Student: What surface does this minibinder cover on its target, the ADP-dependent (S)-NAD(P)H-hydrate dehydratase from unclassified Elusimicrobiota?

The target sequence is: MKAINITAKYLRPLLPLRVKDSHKGDYGKVLIIAGSRGMTGAAVLAARAALKAGAGLVSVAVPDSEQPIIARAVPEAMTVPLPSKDGAAALKAVRTVLAFEEEKKYDVCLIGPGLSLKGETPEFVRTLLKKIHIPAVVDADALNALSLDGNFDSLKDGPSKIFTPHAGEAVRFFPRGTARPLSGSHAVANEAGRKALLEKLHARLGGICILKGLGTLITDGRRLLRNTSGGPALAKGGSGDVLAGLITGLWAQAGRLKGFTPATALESAALGVYLHGLCGDLAAKSLTSRCVLAGELVDFLPAAFRKIRDM

The starting binder is: SEKEEQLRELGTEKLQFVEYLIDEMEFFEQVKGRMSEEEQEEFLSDLAQDAEDFGEDFARRLAAIL

This is the structural model for those sequences.
Amino acid sequence: MKAINITAKYLRPLLPLRVKDSHKGDYGKVLIIAGSRGMTGAAVLAARAALKAGAGLVSVAVPDSEQPIIARAVPEAMTVPLPSKDGAAALKAVRTVLAFEEEKKYDVCLIGPGLSLKGETPEFVRTLLKKIHIPAVVDADALNALSLDGNFDSLKDGPSKIFTPHAGEAVRFFPRGTARPLSGSHAVANEAGRKALLEKLHARLGGICILKGLGTLITDGRRLLRNTSGGPALAKGGSGDVLAGLITGLWAQAGRLKGFTPATALESAALGVYLHGLCGDLAAKSLTSRCVLAGELVDFLPAAFRKIRDM
Amino acid sequence: SEKEEQLRELGTEKLQFVEYLIDEMEFFEQVKGRMSEEEQEEFLSDLAQDAEDFGEDFARRLAAIL
């Protein structure tokens, strides 16, 4: 596949049109399944990003022992306490998530940021992904939990998914002796190798696959998109959590408006990746690259939206 | 110059590969308790082979630029 650069021209029609959108109550309902003891910041960052992106309702499903931390840090979000063990989601939390899915009628979920791989949490993730009825962004430890099992076929039969691995997370889906990319040493370092890895990952997982890195690549299996925004300011802890939340919030809005189709998933991924990089660029210009925190990326989102509109 | 641009590109690839190695070691430490001794050895051997392959290719590409 030939890579297509993500440009402002491609993205401008995809921007949420709040002035022309008369459905203020229909901006999408997001469920973020994230966080564990010591990793609550990941859930906070993802929730703030989804809210700032314009999601109409954001709930954070978090280990019950950590719920007060999230409730204090993100007053704009609702919280859902999950049964937990040692500060991480327990297997029986699957039932809790499914009950809230049915009650609140969420449009999209995000699974992964800061969940950890402790105890029962990998099985919680895998079981939940088999049973949940709404589209999902699958990030971070949810990707790691999936890669530990080796059974990926059920992922293609369910609701639409956007997978957001960095290089290491992606490689973990390919044991050394099976289907390693052609140039294994370069599969994570250069665009040709990353393209090959991403194509193989999509063949295995389906959905929309994002391979994060310098020049983030995105595929739906038919098209390959290349991000052109961002820089060193994004090399901070929590930057990926902001991206995951941003994509989720954008996807909820686009899916409510246009349907949860492969096209809206790809467009939401592309817009989120480009906006995230642009937030990094704008923050670096204002704060100096060294001094940008992941949470500050969220603060630059309004300026990033305006820049795409005006380009 | 062309040589400077090529060297910067190669340097960027090196940095991305180092980040990959760090991420893989952090992951290994998280999950090694779920692995047999044979699985652990295979993981580390695969990662060592990745590093060796990268080093050989890096040296070859650097020589071609100089």
């Amino acid at each position: 596949m030939k890579a297509i650069n993500i440009t402002a021209k491609y993205l401008r029609p995809l921007l949420p049109l709040r002035v022309k959108d008369s459905h203020k109550g229909d901006y999408g309902k997001v469920l973020i399944i994230a966080g564990s003891r010591g990793m609550t910041g990941a859930a906070v960052l993802a929730a703030r990003a989804a809210l700032k992106a314009g999601a109409g309702l954001v709930s954070v499903a978090v280990p019950d022992s950590e719920q007060p931390i999230i409730a204090r840090a993100v007053p704009e979000a609702m919280t859902v306490p999950l049964p937990s063990k040692d500060g991480a989601a327990a297997l029986k939390a699957v039932r809790t998530v499914l009950a809230f899915e049915e009650e609140k009628k969420y449009d999209v979920c995000l699974i992964g940021p800061g969940l950890s791989l402790k105890g029962e949490t990998p099985e919680f993730v895998r079981t939940l992904l088999k049973k949940i009825h709404i589209p999902a962004v699958v990030d971070a430890d949810a990707l790691n939990a999936l890669s530990l099992d080796g059974n990926f076929d059920s992922l293609k039969d369910g609701p639409s998914k956007i997978f957001t691995p960095h290089a290491g997370e992606a490689v973990r889906f390919f044991p050394r002796g099976t289907a390693r990319p052609l140039s294994g040493s370069h599969a994570v370092a250069n665009e040709a190798g990353r393209k090959a890895l991403l194509e193989k990952l999509h063949a295995r997982l389906g959905g929309i696959c994002i391979l994060k890195g310098l020049g983030t690549l995105i595929t739906d299996g038919r098209r390959l998109l290349r991000n052109t925004s961002g820089g060193p300011a994004l090399a901070k802890g929590g930057s990926g959590d902001v991206l995951a939340g941003l994509i989720t919030g954008l996807w909820a809005q686009a899916g409510r408006l246009k349907g949860f189709t492969p096209a809206t998933a790809l467009e939401s991924a592309a817009l989120g990746v480009y906006l995230h990089g642009l937030c990094g660029d704008l923050a670096a210009k204002s704060l100096t690259s060294r001094c940008v925190l992941a949470g500050e990326l969220v603060d630059f989102l309004p300026a990033a939206f305006r820049k795409i509109r005006d380009m | 110059s062309e040589k400077e641009e090529q060297l910067r590109e190669l340097g960027t690839e090196k940095l991305q590969f180092v980040e990959y190695l760090i991420d893989e070691m952090e992951f290994f430490e998280q999950v090694k308790g779920r692995m047999s001794e044979e699985e652990q050895e295979e993981f580390l051997s695969d990662l060592a082979q990745d590093a060796e392959d990268f080093g050989e290719d890096f040296a070859r590409r650097l020589a071609a630029i100089l």

Tutor: Binder helix 1 runs from target V188 and A189, past R172, to the L117 loop, while helix 2 faces target R176, R180 and S185. The binder has 66 residues, so any higher number belongs to the target. All structures and outcomes here come from prediction, not from laboratory measurement.

Student: What does F27M do in helix 1?

Tutor: It ranks far worse than the start. Binder F27 rests against target N144 and R172, whereas with methionine the binder cannot be placed with confidence. A flexible chain may be a poor substitute for a flat ring beside those planar side-chain groups.

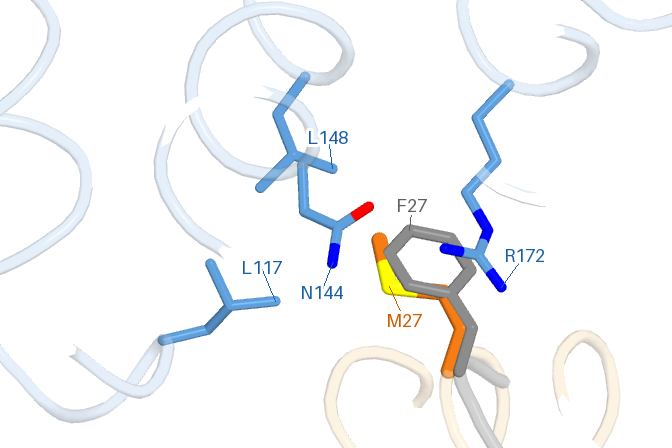
F27M near target L117, N144 and R172, with the old side chain gray, the new one orange and target residues blue. The close-ups each come from a single predicted structure, whose polar contacts are dashed; the description keeps to bonds found in a majority of the models.

Student: And Q16M, on the same helix?

Tutor: It ranks about level with the start, which stays. The glutamine's hydrogen bond to the target A189 backbone gives way to methionine packing against G213 and L214, and binder Y20 gains a hydrogen bond to R180. These exchanges may roughly cancel.

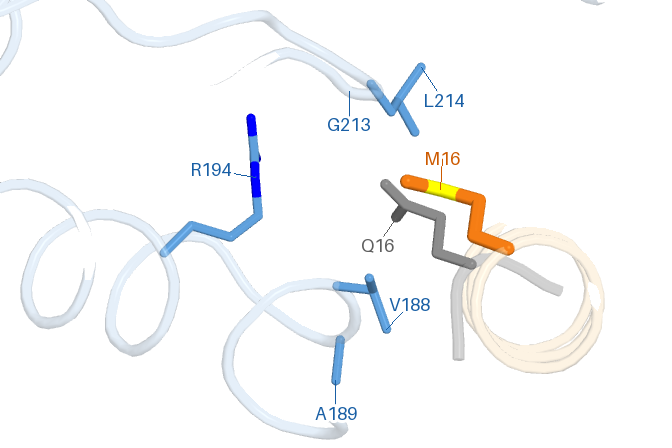
Q16M beside target A189, G213 and L214.

Student: What about D50V in helix 2?

Tutor: The ranking hardly moves, and the change is dropped. Binder D50 forms a salt bridge with target R180, while valine only grazes S185. That bridge appears dispensable.

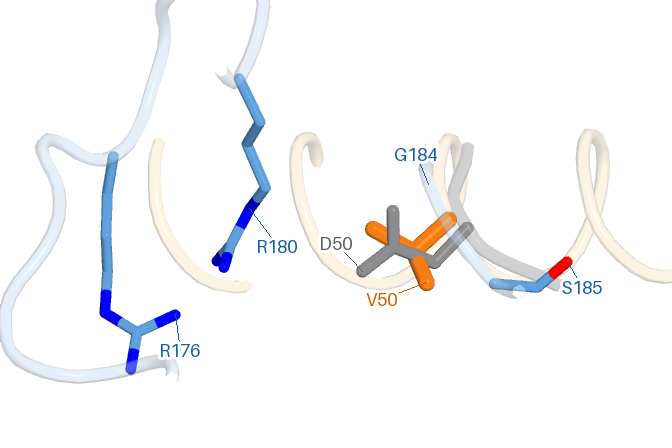
D50V with target R176, R180 and S185.

Student: How does Q30R fare?

Tutor: It outperforms the start in silico and becomes the best design so far. Q30, on helix 1, only brushes target L117 and D141. Arginine is longer and positively charged, and forms a salt bridge with D141, a plausible source of the gain. The backbone of binder F54 also picks up a hydrogen bond to S185.

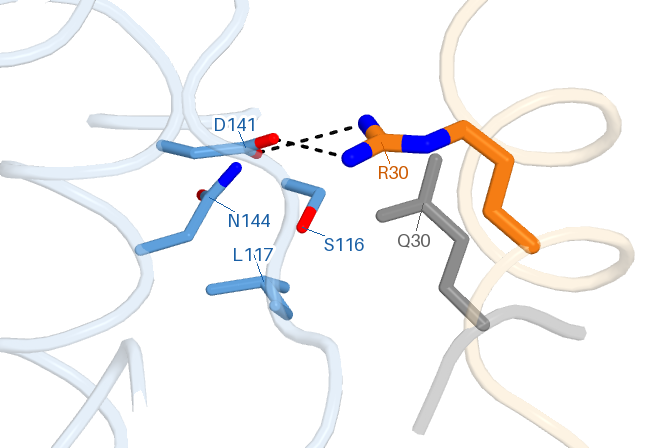
Q30R near target L117 and D141.

Student: With R30 in place, what does F27R do?

Tutor: It underperforms badly in silico, so F27 stays. The ring lies against target L117, N144 and R172, but the arginine variant has no reliable bound arrangement. Losing the ring and putting a positive charge beside R172 could both contribute.

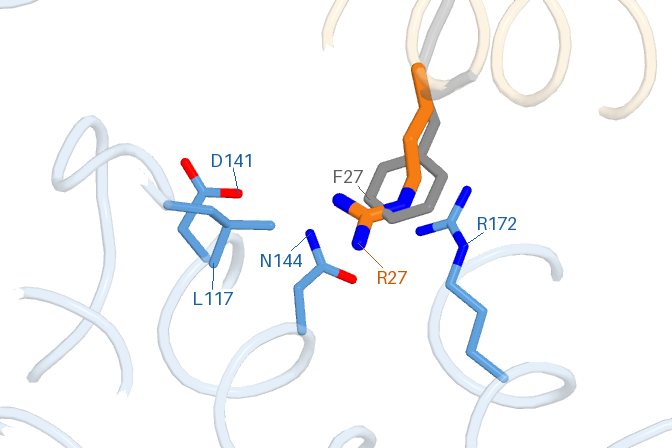
F27R among target L117, N144 and R172.

Student: And D46E in helix 2?

Tutor: It ranks about the same and is not kept. Binder D46 pairs with both target R176 and R180, while the longer glutamate pairs only with R176. Binder Q49 also loses its R176 contact, but D50 gains a hydrogen bond to the G184 backbone, perhaps compensating.

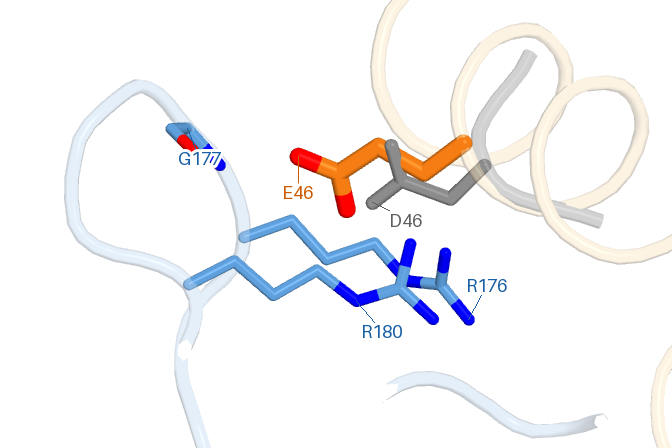
D46E beside target R176 and R180.

Student: What happens with E13W?

Tutor: It roughly ties with the best design so far, and E13 stays. Early in helix 1, glutamate lies against target A189 and N190, whereas tryptophan covers V188 and A189. Elsewhere, binder D23 gains a salt bridge to R172 as D46 loses one to R180, among other shifts. The extra bulk brings no evident net benefit.

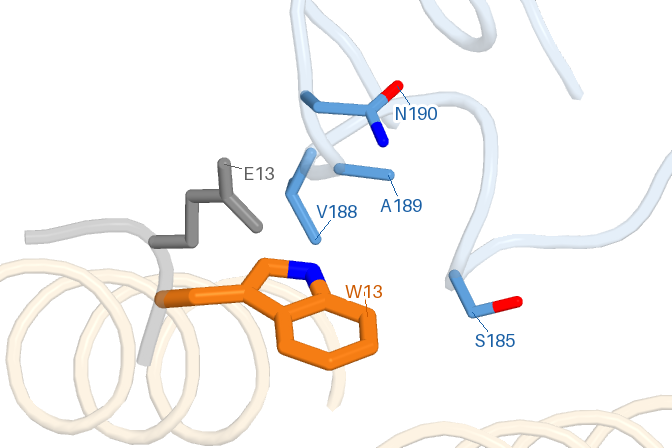
E13W with target V188, A189 and N190.

Student: How about D23Q+D50Q, one change on each helix?

Tutor: The pair ranks better, and both are carried forward. Binder D23 hardly reaches target R172, while Q23 packs against H166 and hydrogen-bonds to it. Q50 gives up the aspartate's salt bridges to R176 and R180, keeping just a glancing contact with R180. Binder T12 and Q16 gain packing on L214 and R194, though a few other contacts go. The H166 interaction is a tempting explanation, but neither change is seen alone.

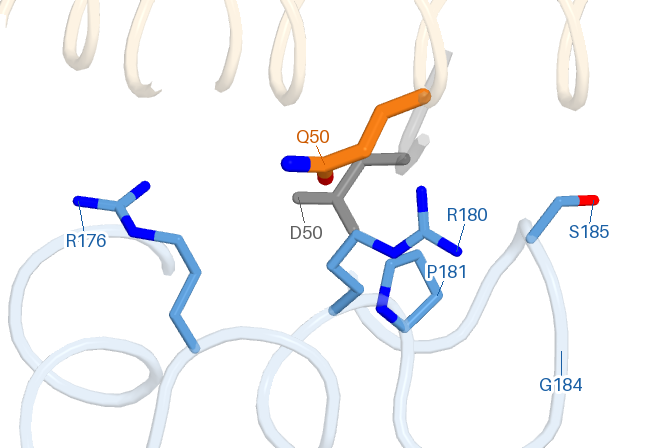
D50Q near target R176, R180 and S185.

Student: What if R30Q restores the original glutamine?

Tutor: The ranking is essentially unchanged, so R30 remains. The salt bridge goes, but glutamine now hydrogen-bonds to target D141 and leans on L117, and binder R34 regains a hydrogen bond to the L117 backbone. In this background, a neutral partner for D141 seems to serve as well as a charged one.

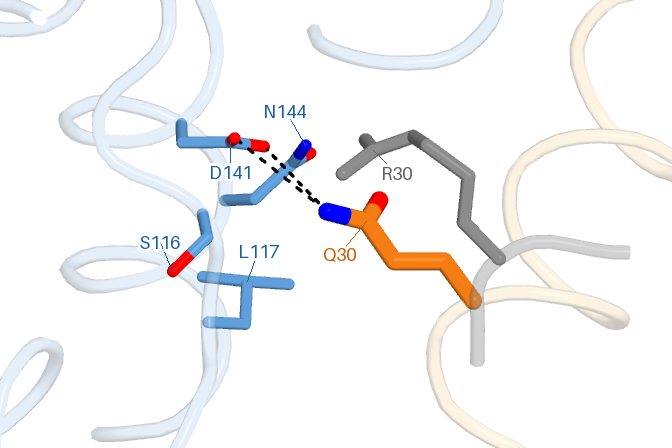
R30Q beside target L117 and D141.

Student: And D46E on this background?

Tutor: Here it ranks better and joins the best design so far. Glutamate keeps both of the aspartate's salt bridges, to target R176 and R180, and adds packing against R176. Binder F17 and F54 also settle against S185. The same change is neutral before D23Q+D50Q, so the value of its extra reach appears to depend on the surrounding residues.

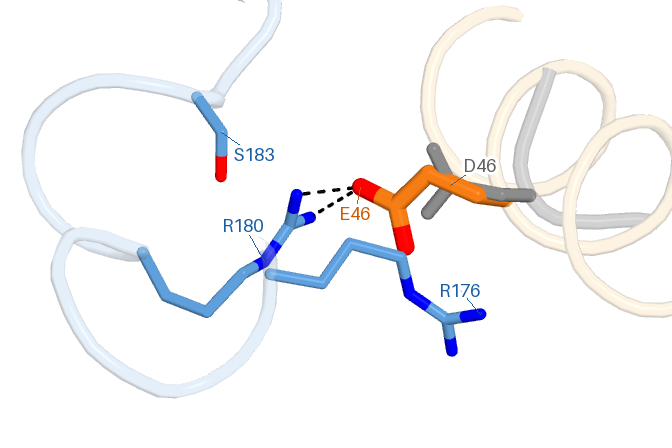
D46E with target R176, R180 and S183.

Student: What does L15H+F17S do in helix 1?

Tutor: It ranks much worse, and neither change is kept. Binder L15 lightly touches target L214, while histidine has no consistent contact. F17 spreads across S185, V188 and A189, but the small, polar serine only skims S185 and A189. Binder Q16 also loses packing, and E42 its salt bridge to R176. Uncovering the nonpolar patch is a likely cause, although the two changes are not separated.

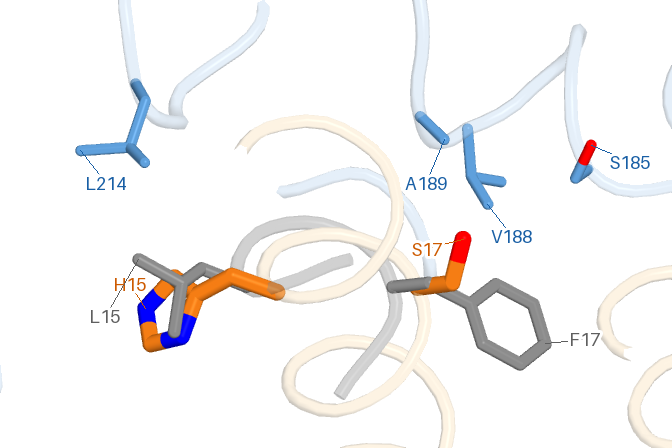
L15H+F17S near target S185, V188, A189 and L214.

Student: How does D57E compare?

Tutor: It comes out about even and is left behind. D57, on helix 2, rests on target H186, whereas glutamate finds no stable partner, and binder E42 loses its bridge to R176. Neither contact seems decisive.

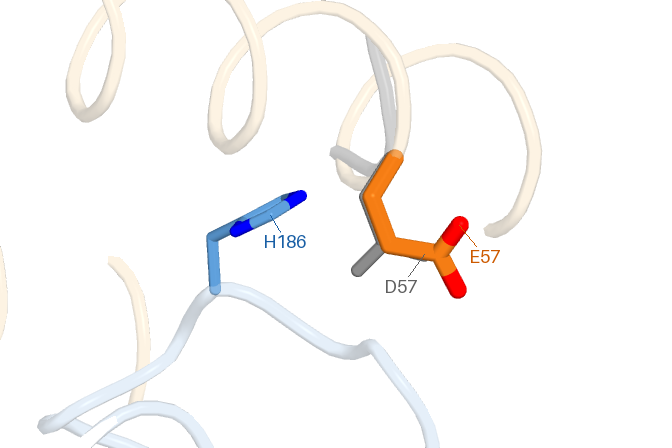
D57E beside target H186.

Student: And Q16N+V18E in helix 1?

Tutor: This variant outperforms the best design so far in silico and replaces it. Binder Q16 contacts target A189, R194, G213 and L214. The shorter asparagine keeps only the packing on L214 and the hydrogen bond to its backbone. Position 18 makes no lasting target contact as either valine or glutamate. The contacts do not explain the gain, and neither change can take sole credit.

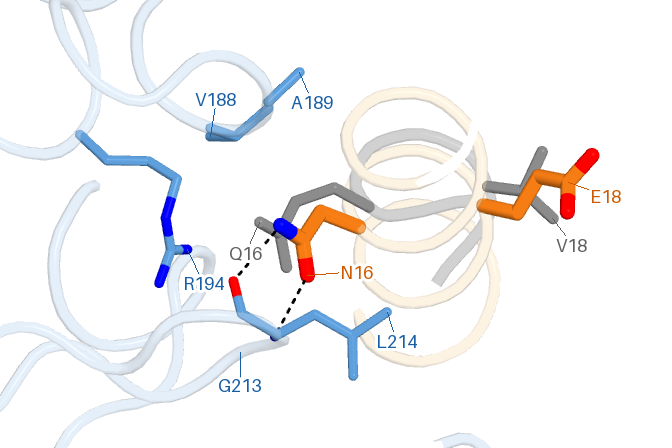
Q16N+V18E with target A189, R194, G213 and L214.

Student: What comes of N16Y+F27Y?

Tutor: It underperforms by a wide margin in silico and is discarded. Binder Y16 trades the hydrogen bond to the target L214 backbone for one to that of G231, and reaches A235. Y27 keeps N144 and R172 but loses L117. The whole binder shifts, with T12 and L15 meeting target P232 and F17 leaving A189. The new contacts apparently fail to make up for that displacement.

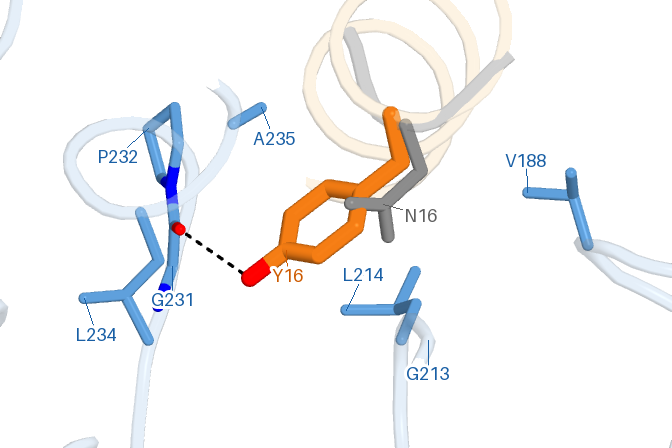
N16Y near target L214, G231, P232 and A235, with the old binder laid onto the new pose.

Student: And F27Y alone?

Tutor: It ranks on a par with the best design so far, which keeps F27. Tyrosine again loses target L117 but holds its ring against N144 and R172. This suggests that the pair's large drop comes from the bulky Y16, alone or in combination with Y27.

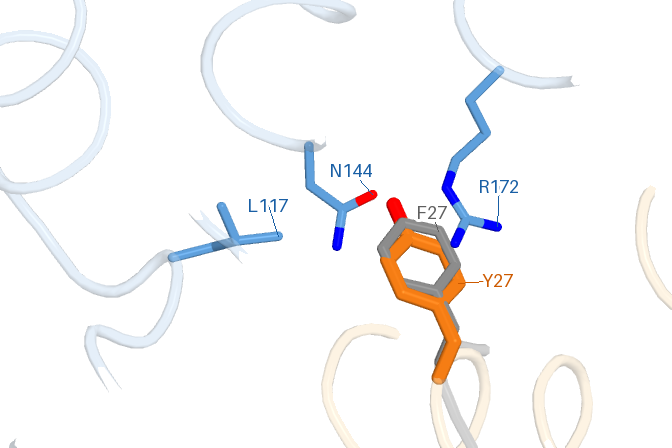
F27Y among target L117, N144 and R172.

Student: What about F27T?

Tutor: It ranks far worse and is not adopted. Where phenylalanine spans target L117, N144 and R172, the short, branched threonine scarcely reaches R172, and binder F17 loses A189. Since methionine and arginine also fare poorly while tyrosine is tolerated, this position seems to need an aromatic ring.

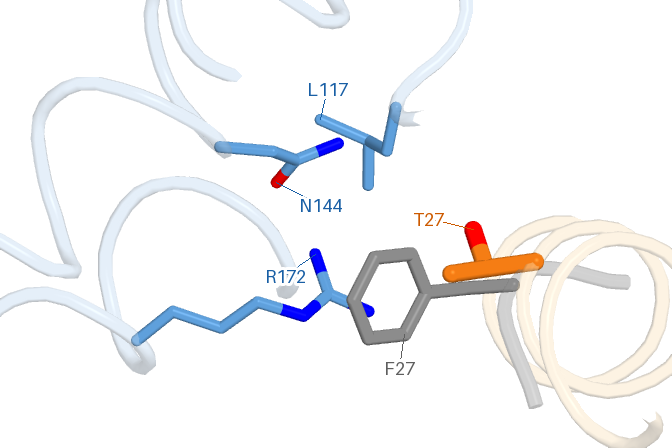
F27T beside target L117, N144 and R172.

Student: Which design is best overall?

Tutor: The one carrying Q16N+V18E+D23Q+Q30R+D46E+D50Q. It ranks far better than the start, and its interface is predicted with confidence.

Its sequence is: SEKEEQLRELGTEKLNFEEYLIQEMEFFERVKGRMSEEEQEEFLSELAQQAEDFGEDFARRLAAIL

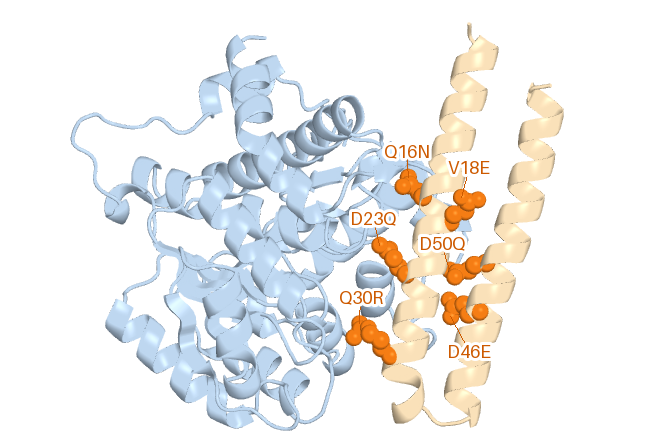
The final complex, with the target pale blue, the binder pale orange and side chains that differ from the start as orange spheres.

Student: So what does this target want from a binder?

Tutor: On helix 1, the predictions favor an aromatic ring at position 27, against target N144 and R172, and probably a large nonpolar side chain at 17, over S185, V188 and A189. Binder Y20 covers A167, G168 and V188, and E24 pairs with R172, though no variant tests either.

Around those rings, they favor polar partners: arginine or glutamine at 30 for target D141, glutamine at 23 for H166, and asparagine at 16 for the L214 backbone, the last two supported only by paired changes. On helix 2, they favor glutamate at 46 for R176 and R180 once Q23 and Q50 are present, while position 50 needs no charge.

They disfavor replacing the ring at 27 with a small, flexible or positively charged side chain, combining polar replacements at 15 and 17, and probably placing a bulky ring at 16.